The binder covers a surface of a DUF4268 domain-containing protein from Flavobacteriales where strands, loops and neighboring helical residues present a mix of acidic, aromatic and aliphatic side chains.

Target sequence: MFNRNWNQNHEAFWKPALELNHNGLSNFQNNLINEVKELLNSKSINYSEKTSEHRDINDDDKKVKMITLSLNDYPESKIWIYHDMAEYDLNKIHHIYEEWGYLNPNDLKERFLNSIREILKVK

Starting design, a 64-residue minibinder: MPPLSTNVRITPRYDNRYRIRFVAGGRRYALTVEAGRITPEARRLLALLRPADRARVLRVLEAR

Predicted structure:
Amino acid sequence: MFNRNWNQNHEAFWKPALELNHNGLSNFQNNLINEVKELLNSKSINYSEKTSEHRDINDDDKKVKMITLSLNDYPESKIWIYHDMAEYDLNKIHHIYEEWGYLNPNDLKERFLNSIREILKVK
Amino acid sequence: MPPLSTNVRITPRYDNRYRIRFVAGGRRYALTVEAGRITPEARRLLALLRPADRARVLRVLEAR
């Protein structure tokens, strides 16, 4: 739940994190992708990666990317990393993580990673 | 006078869906809409958008 300072949080923390780099990935997205891959690799979980490109509806001159990680040994398990949010469908548990539930991008990232760790702990 | 919505963001999702987020009247709104299949509930929530934002969003949701 946002407090009365949510515009200030967006300007201070989220707006810089959502800026796109030369590769068309936001800083938030690039950082999260790296840490998710490190997590999967640390547990020897194989995955395939697909990149989809879409026009940024919020800025007609820019394109944004969606990264899809499909876990090879876990049927139907996927992780989606968008330029401004993240989502998974793991072991039939589906969650969306987006800016408005979190103080800053690092808090969202840590909660997302911890949630994935918990679901994948059994392997 | 200014319309109700601010901070409108639209994120394309898998399976021809869009995540739409905005603030109106100090409240946060988030909904997922499948392109071409705008439900009455979604239409009611989108009515909270400023006219220019609503037109932009509907254009995206109705494009092919």
């Amino acid at each position: 739940m946002f407090n009365r300072n949510w515009n200030q949080n967006h300007e201070a923390f989220w707006k810089p994190a959502l800026e796109l780099n030369h590769n068309g990935l936001s800083n938030f997205q690039n950082n999260l992708i790296n840490e998710v891959k490190e997590l999967l690799n640390s547990k020897s979980i194989n995955y395939s990666e697909k990149t989809s490109e879409h026009r940024d509806i919020n800025d007609d001159d820019k394109k944004v990317k969606m990264i899809t990680l499909s876990l090879n040994d876990y049927p139907e398990s996927k992780i989606w990393i968008y330029h401004d949010m993240a989502e998974y469908d793991l072991n039939k548990i589906h969650h969306i993580y987006e800016e408005w539930g979190y103080l800053n991008p690092n808090d969202l990232k840590e909660r997302f990673l911890n949630s994935i760790r918990e679901i994948l702990k059994v392997k | 006078m200014p319309p109700l919505s601010t901070n409108v963001r639209i994120t394309p999702r898998y399976d021809n869906r869009y995540r739409i987020r905005f603030v109106a009247g100090g409240r946060r709104y988030a909904l997922t809409v499948e392109a071409g299949r705008i439900t009455p509930e979604a239409r009611r929530l989108l009515a909270l958008l400023r006219p220019a934002d609503r037109a932009r969003v509907l254009r995206v949701l109705e494009a092919r």

All structures and binding outcomes here are computed predictions, not measurements. Each variant is built on the best design so far, called the reference.

## Variant 1

Consider R21D with Y29M. Binder R21 forms salt bridges with target D84 and E98 and lies against W100, which binder Y29 only grazes. Relative to the reference, predicted affinity is sharply lowered. No reliable complex emerges, plausibly because aspartate faces two acids, though Y29M may contribute.

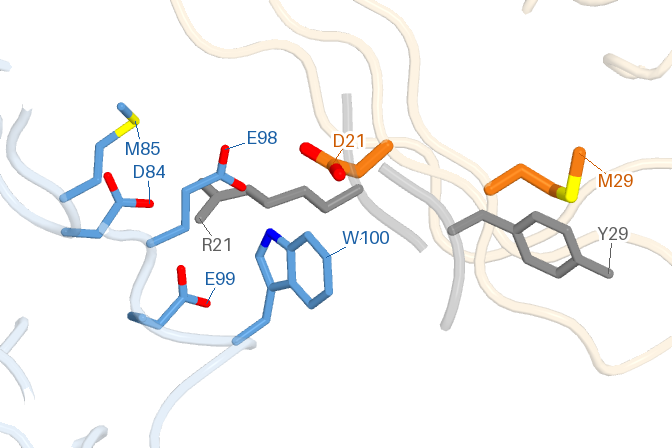
R21D and Y29M near target D84, E98 and W100, with old side chains gray, new ones orange and target residues blue. Each close-up shows one of several predicted models, with close polar atoms joined by dashes; the description keeps to bonds found in a majority of the models.

## Variant 2

R9H replaces an arginine paired with target E99, and R21M the one bridging target D84 and E98. Against the reference, the pair likely loses on predicted binding. Binder H9 hydrogen-bonds to target N58 and D84, while binder M21 still contacts target E98 and W100. These contacts apparently cannot replace the lost salt bridges.

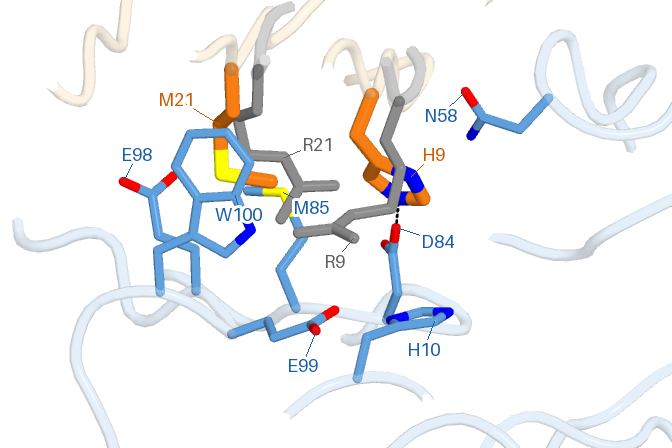
R9H and R21M with target N58, D84, E98, E99 and W100.

## Variant 3

Modeled here are R9K, at the arginine paired with target E99, and V23I, at a valine resting on target W6. Together they appear to enhance binding. Binder K9 lies against target W100, I23 keeps the valine's contact, and binder N7 loses its hydrogen bond to target N7. Isoleucine may fill the space better, but neither substitution is isolated. Both carry forward.

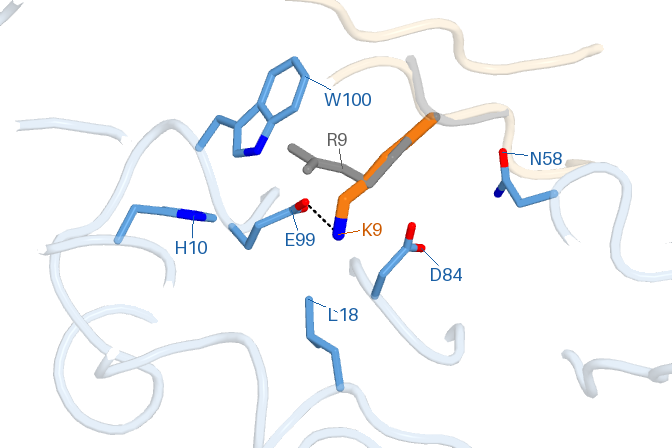
R9K with target D84, E99 and W100.

## Variant 4

Consider N7V with T11L. Binder N7, in a loop, skims target W100; T11, on the binder's first strand, sits against target Y82, D84 and M85 and hydrogen-bonds to D84. Predicted affinity falls far below the reference, and the binder finds no convincing placement. Leucine may be too bulky for the threonine site, and it lacks the hydroxyl.

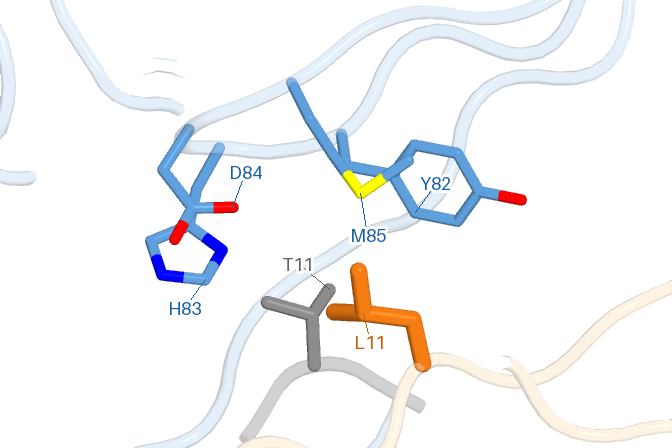
T11L with target Y82, D84 and M85.

## Variant 5

F22L changes a second-strand residue with no lasting target contact. R56S changes a second-helix arginine that bonds to target D60 and the I57 backbone. The pair likely ties with the reference on predicted binding and is not kept. Binder S56 loses those contacts and L22 just brushes target W100. The helix contacts may be dispensable, or offset by gains such as a salt bridge from binder K9 to target D84.

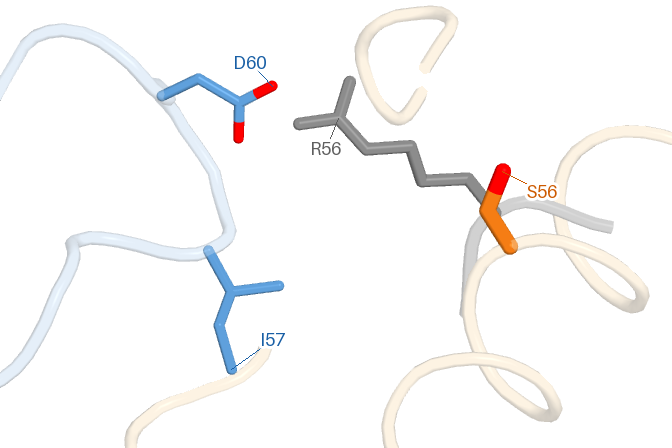
R56S with target I57 and D60.

## Variant 6

Modeled next is R13Y, at a first-strand arginine that lies on target Y82 and M85 and pairs with E87. It appears to impair binding severely. Tyrosine keeps the packing and hydrogen-bonds to target E87, suggesting that the positive charge is what is missed.

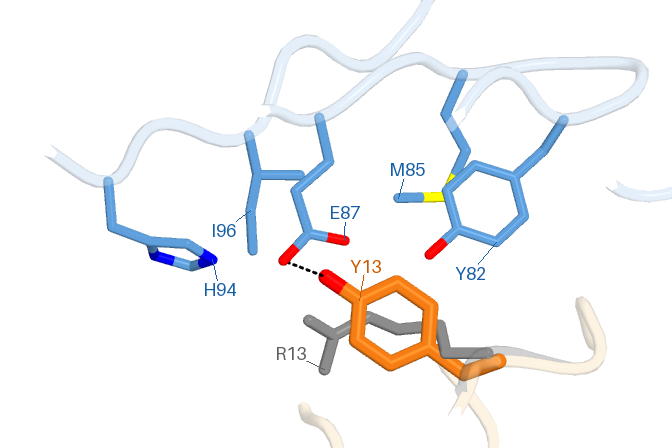
R13Y with target Y82, M85 and E87.

## Variant 7

Consider T11V, at the threonine hydrogen-bonded to target D84. Relative to the reference, predicted affinity is lowered. Valine still meets target Y82 and M85 but loses D84. Because the two side chains are similar in size, the hydroxyl probably makes the difference.

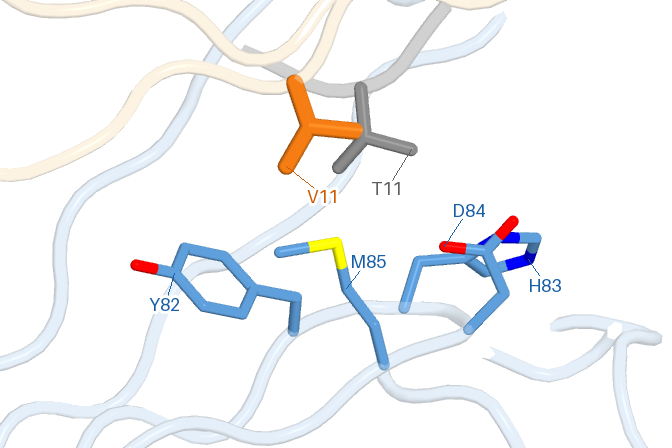
T11V with target Y82, D84 and M85.

## Variant 8

R13D reverses the charge facing target E87, and R28L replaces a third-strand arginine that touches target W100 and hydrogen-bonds to its backbone. Against the reference, the pair likely loses heavily on predicted binding. No trustworthy bound arrangement results. Repulsion from target E87 is a reasonable explanation, although R28L may add to the loss.

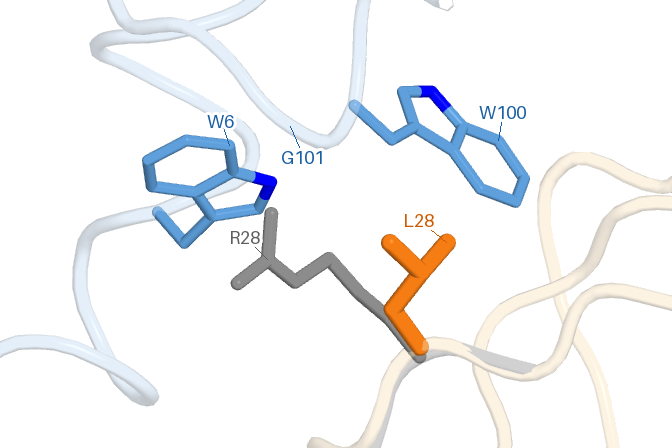
R28L, overlaid on the earlier design's pose, with target W6, W100 and G101.

## Variant 9

This model combines T11R, at the threonine against target Y82, D84 and M85, with Y29F, at the fringe of target W100. It appears to impair binding greatly, leaving the binder's position uncertain. Arginine may be too large for position 11 despite the nearby acid, though its effect is not separated from Y29F.

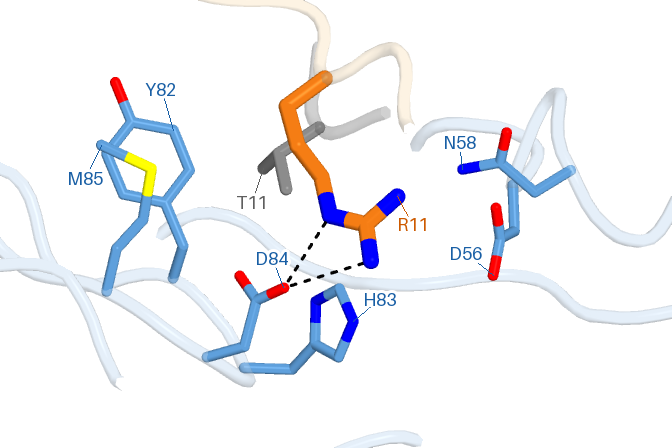
T11R with target Y82, H83, D84 and M85.

## Variant 10

Consider T6E with P12H. Binder T6, in a loop, has no stable target contact, while P12 rests on target H54 and I57. Relative to the reference, predicted affinity is raised, and both substitutions carry forward. Binder E6 hydrogen-bonds to target H10, albeit near the like-charged E11. Binder H12 makes only faint contact, but Y14 gains a backbone hydrogen bond to target Y82. Either the new loop contact or a strand freed of proline could be responsible.

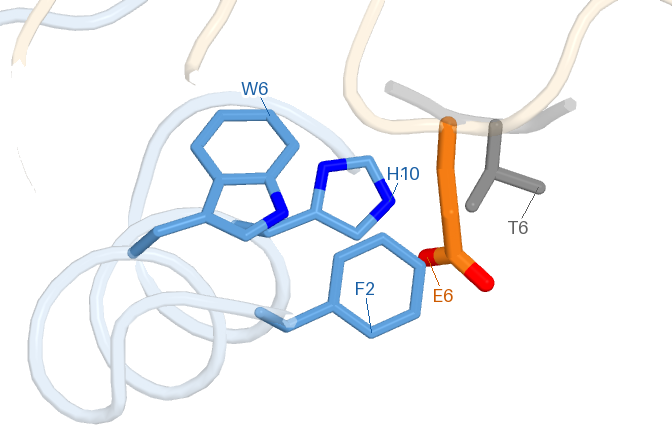
T6E with target F2, W6 and H10.

## Variant 11

K9R restores the original arginine where lysine lies against target W100. Against the reference, it likely wins on predicted binding, and it is kept. Arginine now contacts target L18, N58 and W100, hydrogen-bonds to H83 and forms a salt bridge with D84. It originally paired with target E99, so its value may depend on the surrounding substitutions.

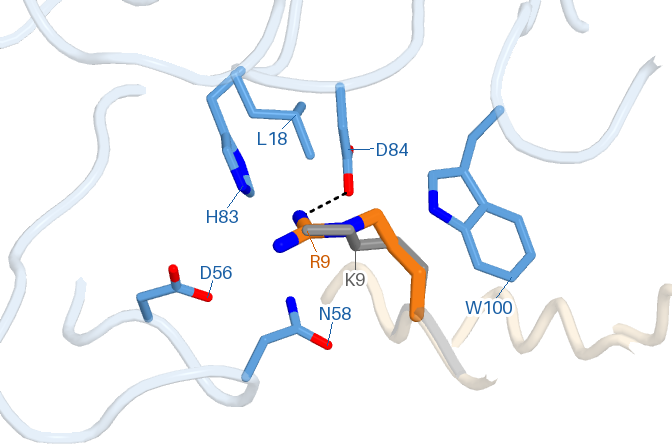
K9R with target L18, N58, H83, D84 and W100.

## Variant 12

Modeled here are R13K, at an arginine contacting target Y82, E87 and H94, and R27H, at a third-strand position without a steady partner. They appear to enhance binding, and both enter the reference. Lysine keeps the target Y82 contact and E87 salt bridge, consistent with a need for positive charge, while binder H27 stays unengaged. Binder T11 and H12 gain packing against target D84 and H54, respectively, but other contacts vanish, leaving the cause unclear.

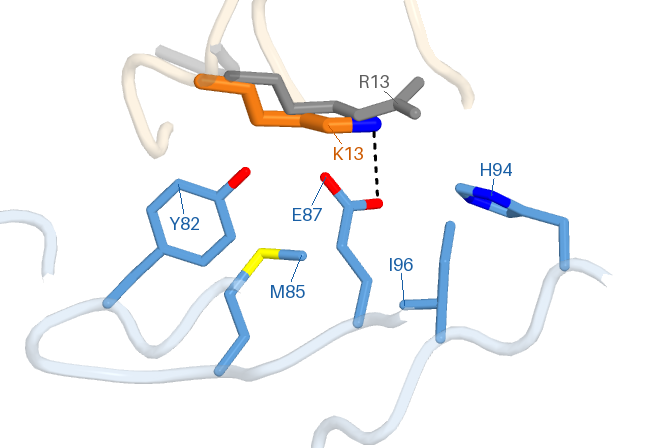
R13K with target Y82, E87 and H94.

## Variant 13

Consider R9M with R28Y. Binder R9 bonds to target H83 and D84, and binder R28 now bonds to target E98, Y102 and the W100 backbone. Predicted affinity is lowered relative to the reference. Methionine scarcely reaches target N58 and D84, and tyrosine merely leans on W100. The lost salt bridges and hydrogen bonds probably explain the decline.

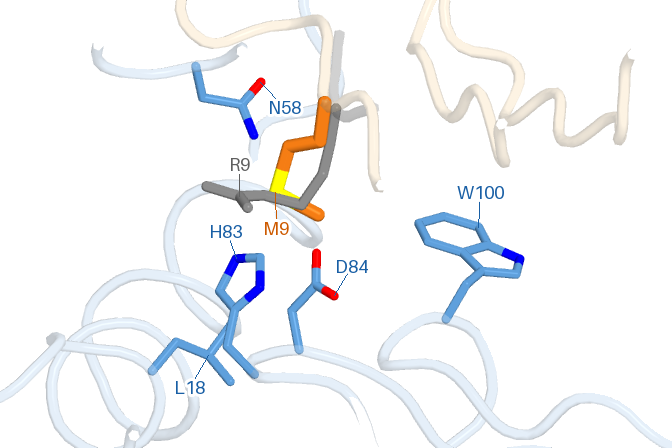
R9M with target N58, H83, D84 and W100.

## Variant 14

R21L alone replaces the second-strand arginine that bridges target D84 and E98 beside W100. Against the reference, it likely loses by a wide margin on predicted binding. The model yields no dependable complex, suggesting that this acidic site needs a countercharge.

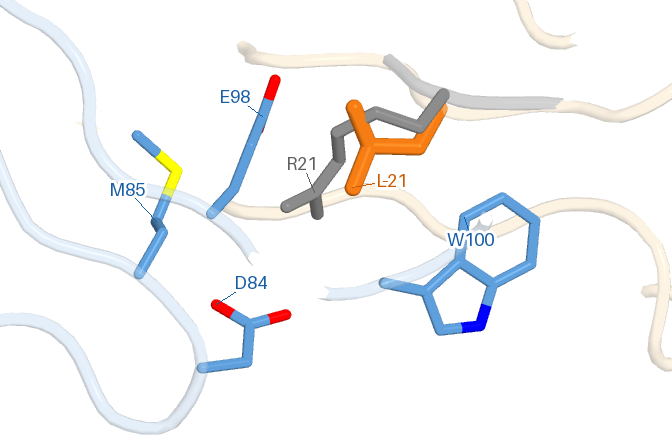
R21L, overlaid on the earlier design's pose, with target D84, E98 and W100.

## Variant 15

This model pairs H12P, at a histidine against target H54, with Y14P, at a tyrosine against target M66, W80 and E87. It appears to impair binding. Binder P12 meets target H54 and I57, while P14 meets target M66 and Y82 but loses W80 and E87. The missing ring may matter, as may proline's poor fit to a strand.

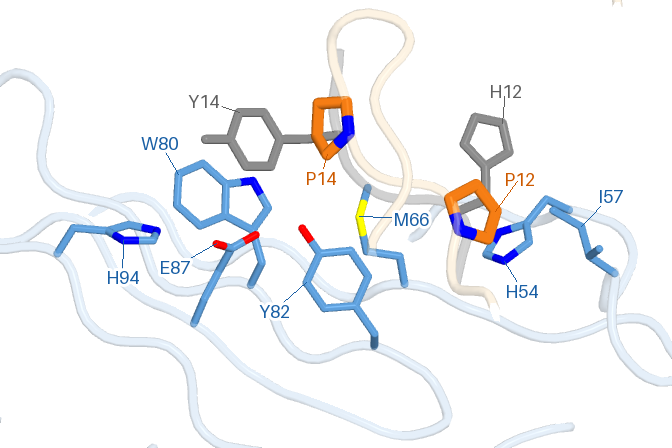
H12P and Y14P with target H54, I57, M66, W80 and Y82.

## Variant 16

Consider I10Q with I23L. Binder I10 touches target I57 and makes a backbone hydrogen bond to N58; binder I23 nestles against target W6, W100 and G101. Relative to the reference, predicted affinity is lowered. Glutamine preserves both contacts, but leucine retains only target W6, and binder R9 loses some packing. Side-chain shape at 23 or added polarity at 10 could be the cause.

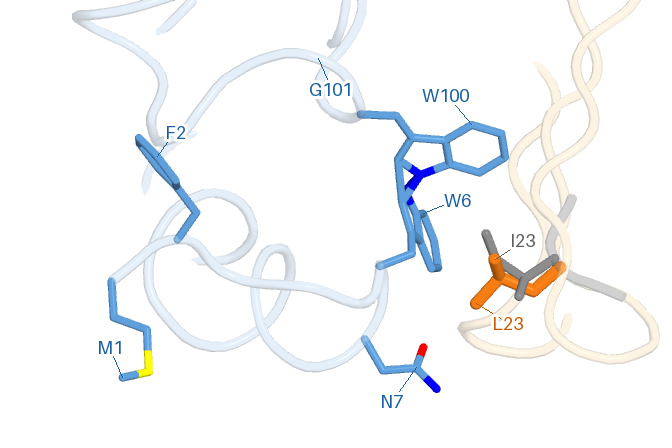
I23L with target W6, W100 and G101.

## Final design

Variant 12 is the best overall, with a confidently modeled interface and far better predicted binding than the start. It carries T6E, P12H, R13K, V23I and R27H, with position 9 back at arginine.

Final sequence: MPPLSENVRITHKYDNRYRIRFIAGGHRYALTVEAGRITPEARRLLALLRPADRARVLRVLEAR

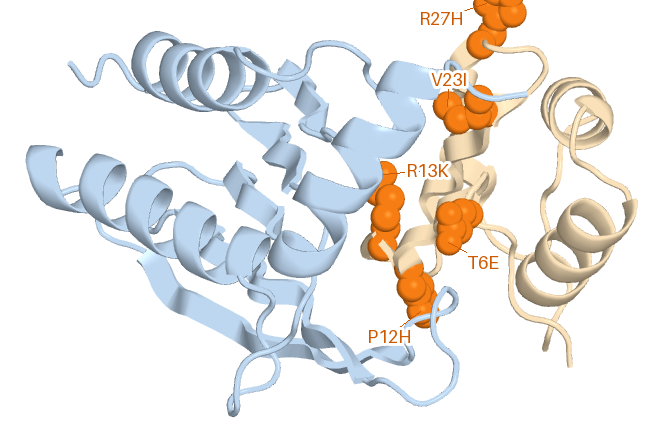
The final complex, with the target pale blue, the binder pale orange and side chains that differ from the start as orange spheres.

## What this target wants

The predictions favor binder strands that present positive charges to the target's acids: R21 to target D84 and E98, R9 to target D84, and lysine or arginine at 13 to target E87. Binder R28 also engages target E98, though it is never changed alone. Position 11 favors a small, hydroxyl-bearing threonine beside target D84.

Around this polar center, paired substitutions tentatively favor binder I10 against target I57, binder Y14 against target M66 and W80, and binder I23 between target W6 and W100. The predictions argue against neutral or acidic residues at binder positions 13 and 21, bulky or purely nonpolar ones at 11, and prolines at 12 and 14 together.